# Editing a nanobody against a nuclear transport factor 2 family protein

The target, from Pseudonocardiaceae: MGSLGELAAAHVRRFNEAVRTGDWSTFADGFTEDATVTFTGPPVPAMAGRAAIEAGYRSAPPDDTITALATREAGDQVEVAYAWDKAPGELAGTMTLQVANGLITRLAVRLD

The starting nanobody: QVQLQESGGGLVQAGGSLRLSCAASGTTVNILSMGWYRQAPGKERELVAGIDENGNTGYADSVKGRFTISRDNAKNTVYLQMNSLKPEDTAVYYCAVFVNDPSSSRSNYYYWGQGTQVTVSS

A model of the two together, with the target as the first chain:
């Protein structure tokens, strides 16, 4: 597994821990200060900056954890197809991560 | 089973205003966010505006300062006030909702309405 794949797995672990604990500040530490998170499908506005990412997830936290179904590296980014743990094995969406210096600079989530 | 009913679209001259509304019915679940996407011919669907259950809002850059989103939680209804309309705002506008239904096998999922046409003539 390449270093992008390891960073994506770490992101999934940070997401799941935040869901379990309510601690979204540790989740946000995985992002660069100027990182963005975008969503396609739901009416969730883009989050620009680490502080906005923390605030956005804290304000409307997901109520389930996720499991990676497949991970693919493509150039300078990694894609993760995932399932919600309440519906295991069923594709919920795809995350695309871009990284720099071990931190996420862009996360794009397309919900299926 | 969430059902979405959009209204308020139509034809308007540039510089004019329209107010879209969308009522969500048939749900016993928590509606986490409501909002509007649009799709112009030959273009990808884009998020126009969203509003979460606490009233926090976000807008596409192209509509900031001209469009205002609001919601009435008692009626499960979202509104989009569109002012200073431009021809480039012409699109089908889709109501969207993001929900949490703990009784479902799927958590945190979304619905889109059928869409309402907005046409802005120059």
């Amino acid at each position: 597994m390449g270093s992008l794949g390891e960073l994506a797995a770490a992101h999934v672990r940070r997401f799941n821990e935040a869901v379990r604990t309510g601690d979204w500040s540790t989740f946000a530490d995985g992002f660069t200060e100027d990182a963005t998170v975008t969503f396609t499908g739901p009416p969730v506005p883009a989050m620009a900056g680490r502080a906005a990412i923390e605030a956005g997830y804290r304000s409307a936290p997901p109520d389930d954890t996720i499991t990676a179904l497949a991970t693919r590296e493509a150039g300078d980014q990694v894609e993760v197809a995932y399932a919600w743990d309440k519906a295991p094995g069923e594709l919920a969406g795809t995350m695309t991560l871009q990284v720099a210096n071990g931190l996420i600079t862009r996360l794009a989530v397309r919900l299926d | 089973q969430v059902q979405l009913q959009e209204s308020g679209g139509g034809l308007v001259q540039a510089g004019g205003s329209l107010r879209l509304s969308c009522a969500a019915s048939g749900t016993t679940v928590n509606i986490l966010s409501m909002g509007w996407y649009r799709q112009a011919p030959g273009k990808e669907r884009e998020l126009v505006a969203g509003i979460d259950e606490n009233g926090n809002t976000g807008y596409a850059d192209s509509v900031k300062g001209r469009f205002t989103i609001s919601r009435d939680n008692a009626k499960n209804t979202v509104y989009l006030q569109m002012n200073s309309l431009k021809p480039e705002d012409t699109a089908v506008y889709y109501c969207a909702v993001f929900v949490n239904d703990p009784s479902s096998s799927r958590s945190n999922y979304y619905y889109w309405g059928q869409g309402t046409q907005v046409t802005v003539s120059s």

The site is mostly loops. It includes the target's proline-rich G41–M47 stretch, the run from helical A55 to D64, a patch around W84, and the C-terminal L111 and D112.

Every structure and verdict here comes from computation, with no affinity measured. Numbering is sequential along each chain and follows no antibody scheme. All edits are in the nanobody, and each mutant is compared with the template, meaning the best design so far.

## 1. G50W, F98V, Y110M

These edits are predicted to destabilize the complex severely. In the template, CDR3's F98 lies against target P42, P43, V44 and L111, while Y110 covers target G41 and P42 and hydrogen-bonds to the backbone of target L111 and D112. The mutant has no reliable pose. Losing both rings could strip away packing, and tryptophan in CDR2 could crowd target P43 and P45.

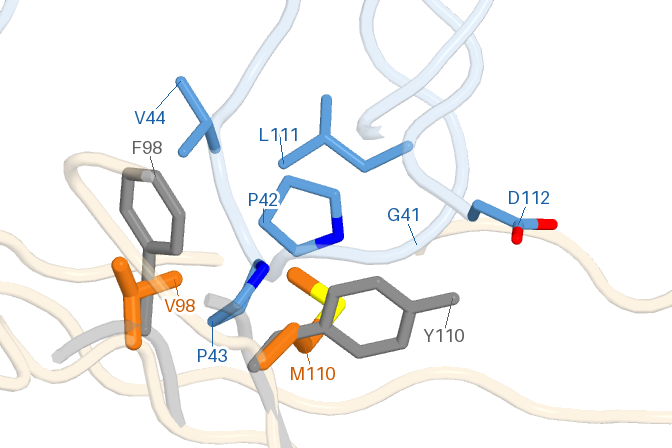
Y110M and F98V overlaid on the template's pose near target G41–V44, L111 and D112, with old side chains gray, new ones orange and target residues blue. Throughout, dashed lines are the polar contacts of just the one model drawn; the text counts only contacts that most of the models share.

## 2. G58L

Leucine here is predicted to destabilize the complex strongly. G58 in CDR2 only grazes target P45, and the mutant cannot be placed with confidence. A bulky, branched side chain may not fit there.

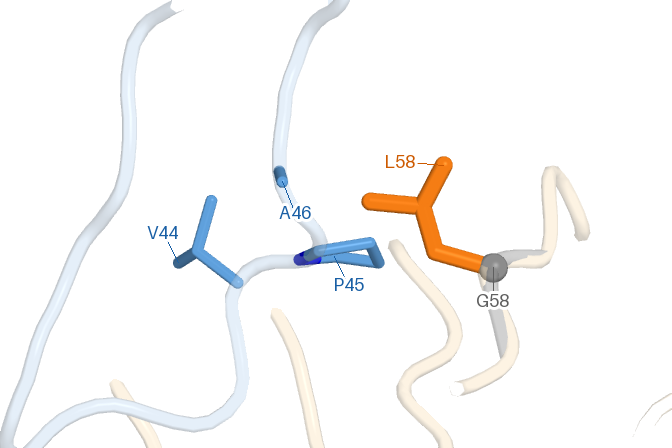
G58L overlaid on the template's pose beside target V44, P45 and A46.

## 3. S33K, F98W, R106Y

The prediction is a large destabilization. S33 in CDR1 hydrogen-bonds to the backbone of target P43, while R106 in CDR3 only brushes target E90 and A92. The new contacts are uncertain, but a long, charged lysine and a larger ring at 98 could both disturb the fit around target P43.

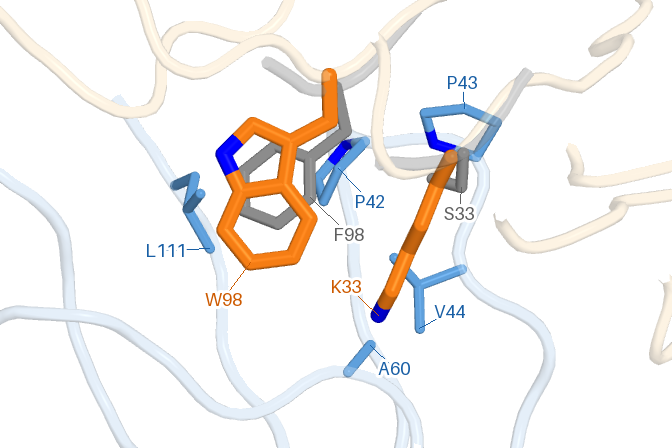
F98W and S33K in the template's pose, with target P42–V44, A60 and L111.

## 4. A96V, F98I, S107D

Together, these CDR3 edits are predicted to destabilize the complex greatly. A96 and F98 both rest on target P43, and S107 hydrogen-bonds to target D63. No dependable pose emerges. Branched side chains may fit the proline poorly, or the new aspartate may repel target D63.

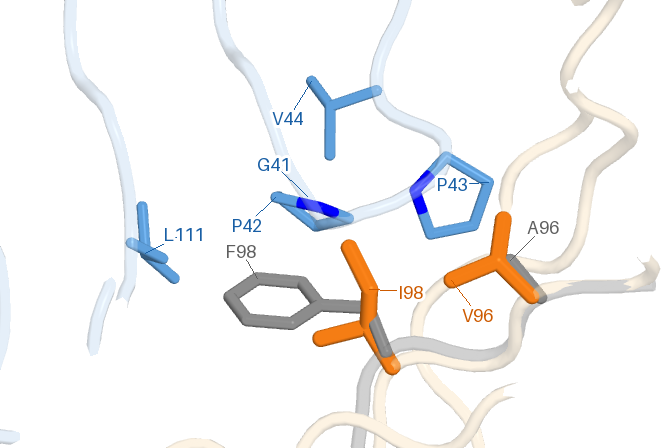
F98I and A96V in the template's pose, with target G41–V44 and L111.

## 5. G58N, A96T, R106E

This mutant is predicted to destabilize the complex sharply. Of the original residues, only A96 makes a firm contact, with target P43. Threonine would add bulk and polarity against that nonpolar ring, but with two other edits and no trustworthy pose, the cause stays open.

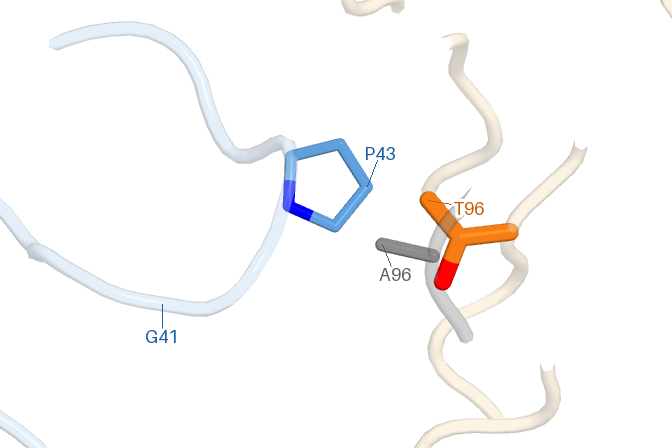
A96T beside target G41 and P43.

## 6. G50D

Aspartate alone is predicted to destabilize the complex severely. G50 sits just within reach of target P43 and P45. The mutant's placement is unresolved, but this spot probably has little room for a side chain, and prolines offer a charge no partner.

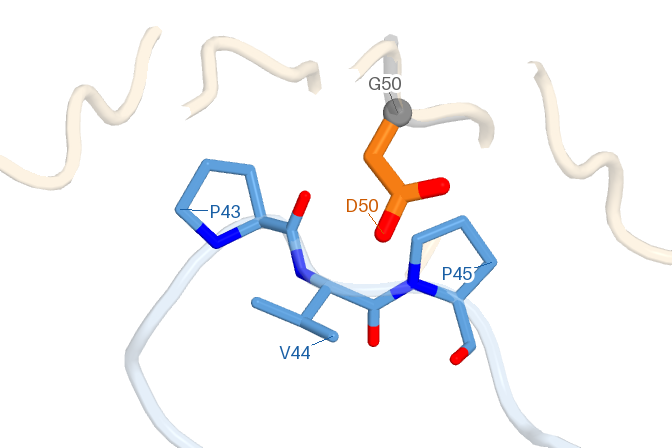
G50D overlaid on the template's pose near target P43–P45.

## 7. G35Y, N100Y, S105N

Strong destabilization is predicted for this set. G35 in CDR1 lies at the edge of target P43. In CDR3, N100 hydrogen-bonds to target D63, and S105 skims target K86 and A87. Without a credible pose, crowding by either tyrosine is only a plausible guess.

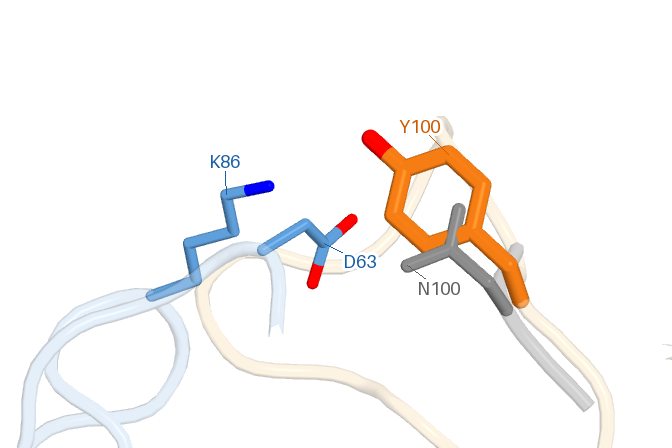
N100Y in the template's pose, with target D63 and K86.

## 8. V97W

This edit is predicted to destabilize the complex greatly. V97 in CDR3 hardly meets target P43 and the mutant has no clear pose, so contacts explain little. Tryptophan might disrupt the nanobody's own packing.

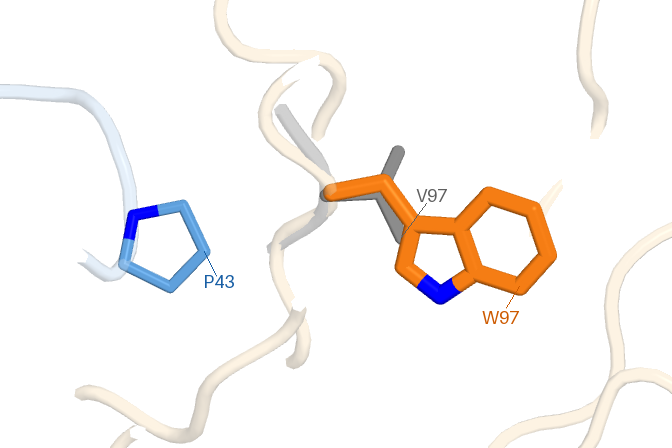
V97W overlaid on the template's pose near target P43.

## 9. R106Y, Y110W

The pair is predicted to destabilize the complex heavily. R106 is peripheral, whereas Y110 bridges the target's G41–P42 segment and its C-terminus. The new arrangement is uncertain, but tryptophan is wider and lacks tyrosine's hydroxyl, so it may not reproduce that bridge.

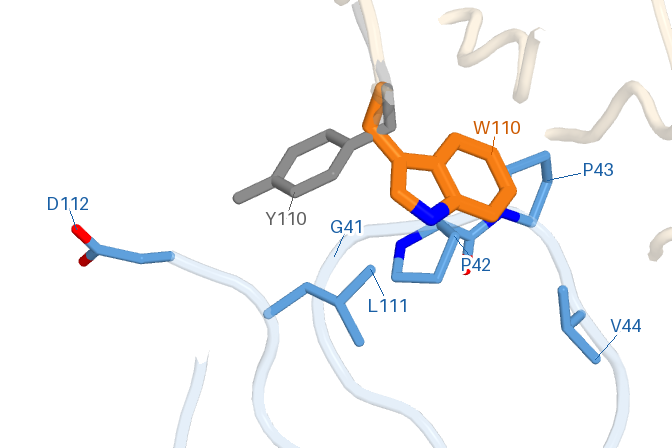
Y110W in the template's pose, with target G41–V44, L111 and D112.

## 10. G35I, A96Y, N108F

A large destabilization is again predicted. G35 and A96 both border target P43, while N108 in CDR3 lightly touches target P62, D63 and W84. All three side chains grow and no convincing pose remains, perhaps because target P43 is squeezed out.

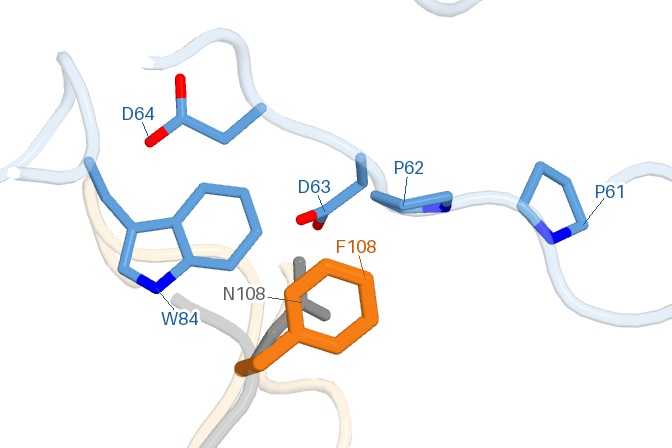
N108F in the template's pose, with target P61–D64 and W84.

## 11. Y110H

Histidine is predicted to destabilize the complex, though less drastically than the preceding edits. Its contacts cannot be assigned reliably. The smaller, more polar ring may fail to cover target G41 and P42 while also reaching the backbone of target L111 and D112.

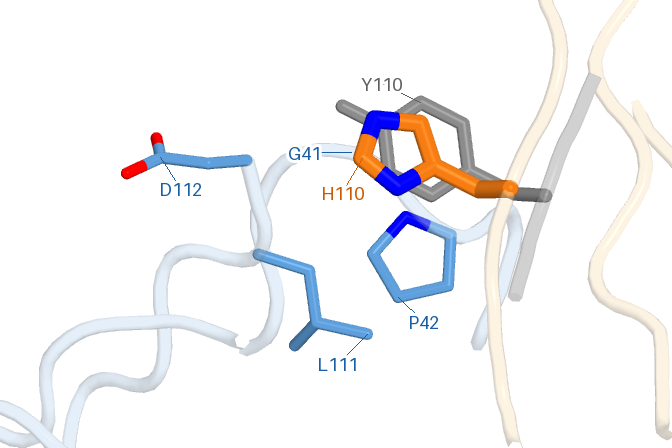
Y110H beside target G41, P42, L111 and D112.

## 12. N108Q

Glutamine is predicted to stabilize the complex, and this mutant becomes the template. Where asparagine makes only glancing contact, Q108 packs against target P62 and hydrogen-bonds to the backbone of target A60. One extra methylene apparently supplies the reach.

Nearby, the nanobody's P102 backbone gains a hydrogen bond to target K86, and S107 gains one to the backbone of target D63. N100 loses its bond to that aspartate.

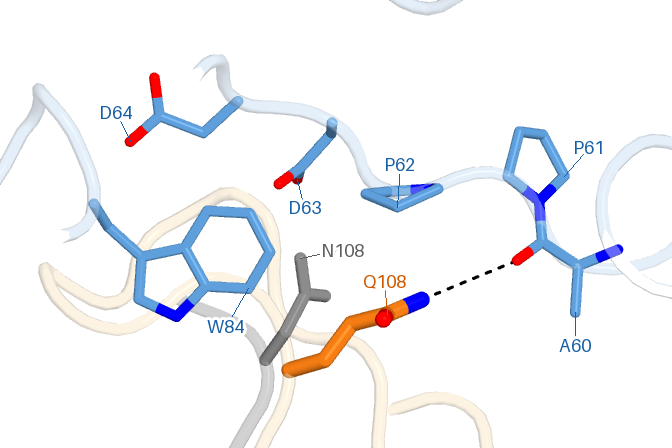
N108Q among target A60–D64 and W84.

## 13. E53P, S105N, S107P

These edits are predicted to stabilize the complex, and all three carry forward. P107 gives up serine's hydrogen bonds to target D63, stays against target W84 and adds packing with target D64. N105 settles against target A87, while position 53 in CDR2 still only grazes target S59.

Elsewhere, S33 trades its hydrogen bond to target P43 for contact with target V44, D52 meets target P45, and Y110 loses its packing with target D112. The prolines may help by stiffening their loops, but no edit is tested alone.

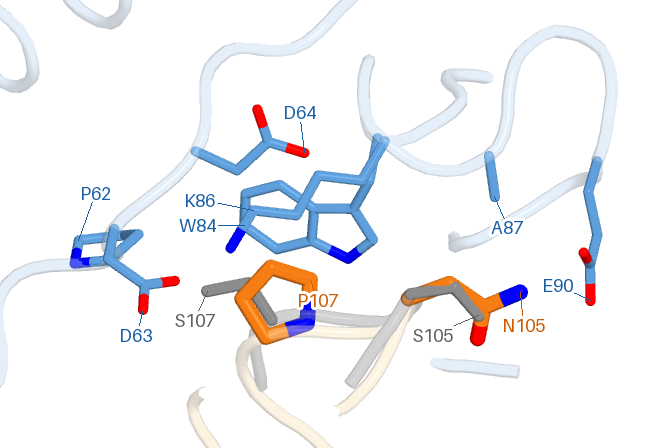
S107P and S105N near target P62–D64, W84, K86, A87 and E90.

## 14. T28F, D52F, G58S

Stabilization is predicted, making this the new template. D52 in CDR2 touches only target P45, whereas F52 spreads across target V44, P45, M47, G56 and A60, a nonpolar surface suited to an aromatic ring. S58 lies against target P45 and A46 and hydrogen-bonds to the latter's backbone, so serine may fit where leucine seems too large. Position 28 in CDR1 has no lasting contact before or after.

S33 also regains its bond to target P43 while losing some packing, and the N54 backbone bonds to target S59. The contacts point to the CDR2 edits, although individual contributions cannot be separated.

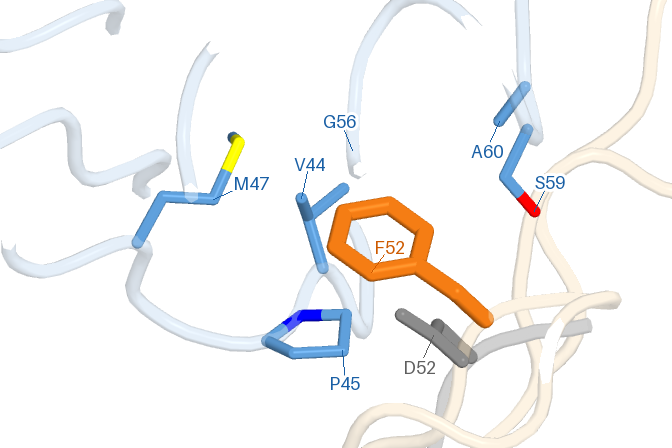
D52F among target V44, P45, M47, G56, S59 and A60.

## 15. G35I, G50R, S104Q

This combination is predicted to destabilize the complex severely, so the template stands. Both glycines border target P43, and S104 in CDR3 brushes target K86 and A87. The mutant's pose is unreliable, but crowding would fit every substitution tried at 35 and 50.

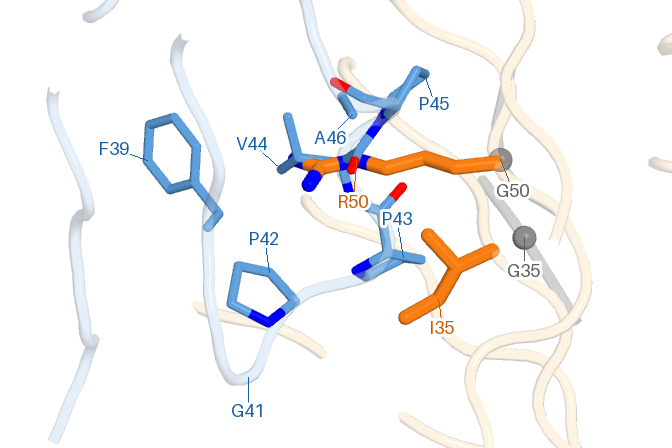
G50R and G35I in the template's pose, with target F39 and G41–A46.

## 16. S33T, T57A

These two edits are predicted to stabilize the complex and are kept. T33 preserves the hydrogen bond to the backbone of target P43 and adds packing against target V44 and P45, plausibly through its extra methyl group. Position 57 in CDR2 remains at the fringe of target P45.

P53 also gains contact with target A60 and Y110 recovers a bond to the backbone of target L111, while S58 loses its packing with target A46. Either edit could contribute.

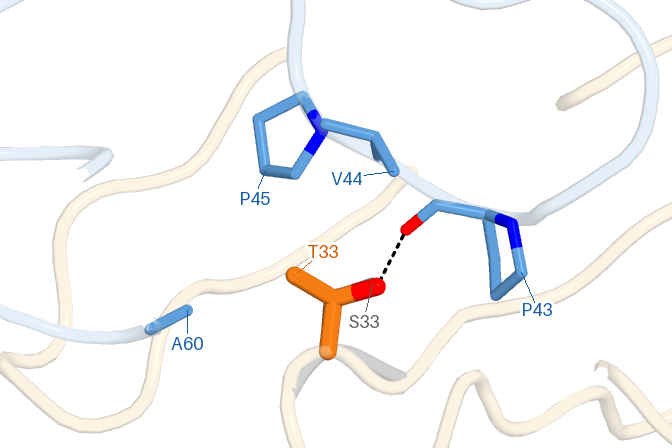
S33T beside target P43–P45 and A60.

## The resulting design

Mutant 16 is the best overall, with a complex predicted to be far more stable than the starting one. It carries T28F, S33T, D52F, E53P, T57A, G58S, S105N, S107P and N108Q.

Its sequence: QVQLQESGGGLVQAGGSLRLSCAASGTFVNILTMGWYRQAPGKERELVAGIFPNGNASYADSVKGRFTISRDNAKNTVYLQMNSLKPEDTAVYYCAVFVNDPSSNRPQYYYWGQGTQVTVSS

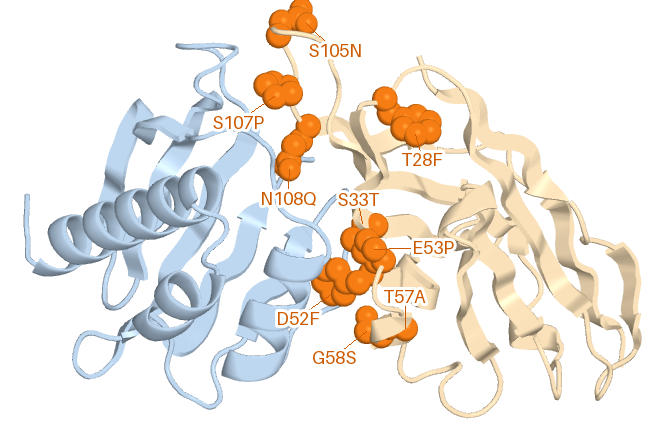
The final complex, with the target pale blue, the nanobody pale orange and side chains that differ from the start as orange spheres.

## What this target wants

The predictions favor a close, mostly nonpolar fit around target G41–M47, secured by hydrogen bonds to its backbone from the nanobody's T33, S58 and framework Y37. Aromatic rings link that loop to neighboring surfaces: F52 reaches target G56 and A60, while F98 and Y110 reach target L111.

Around target P62 and W84, the favored design uses glutamine at 108, the only gain isolated by a single edit, and a compact proline at 107.

The predictions also favor keeping G35, G50 and A96 small beside target P43, and retaining F98, although 35, 96 and 98 are only changed alongside other positions. The clearest things to avoid, each predicted to destabilize the complex on its own, are aspartate at 50, leucine at 58, tryptophan at 97 and histidine at 110.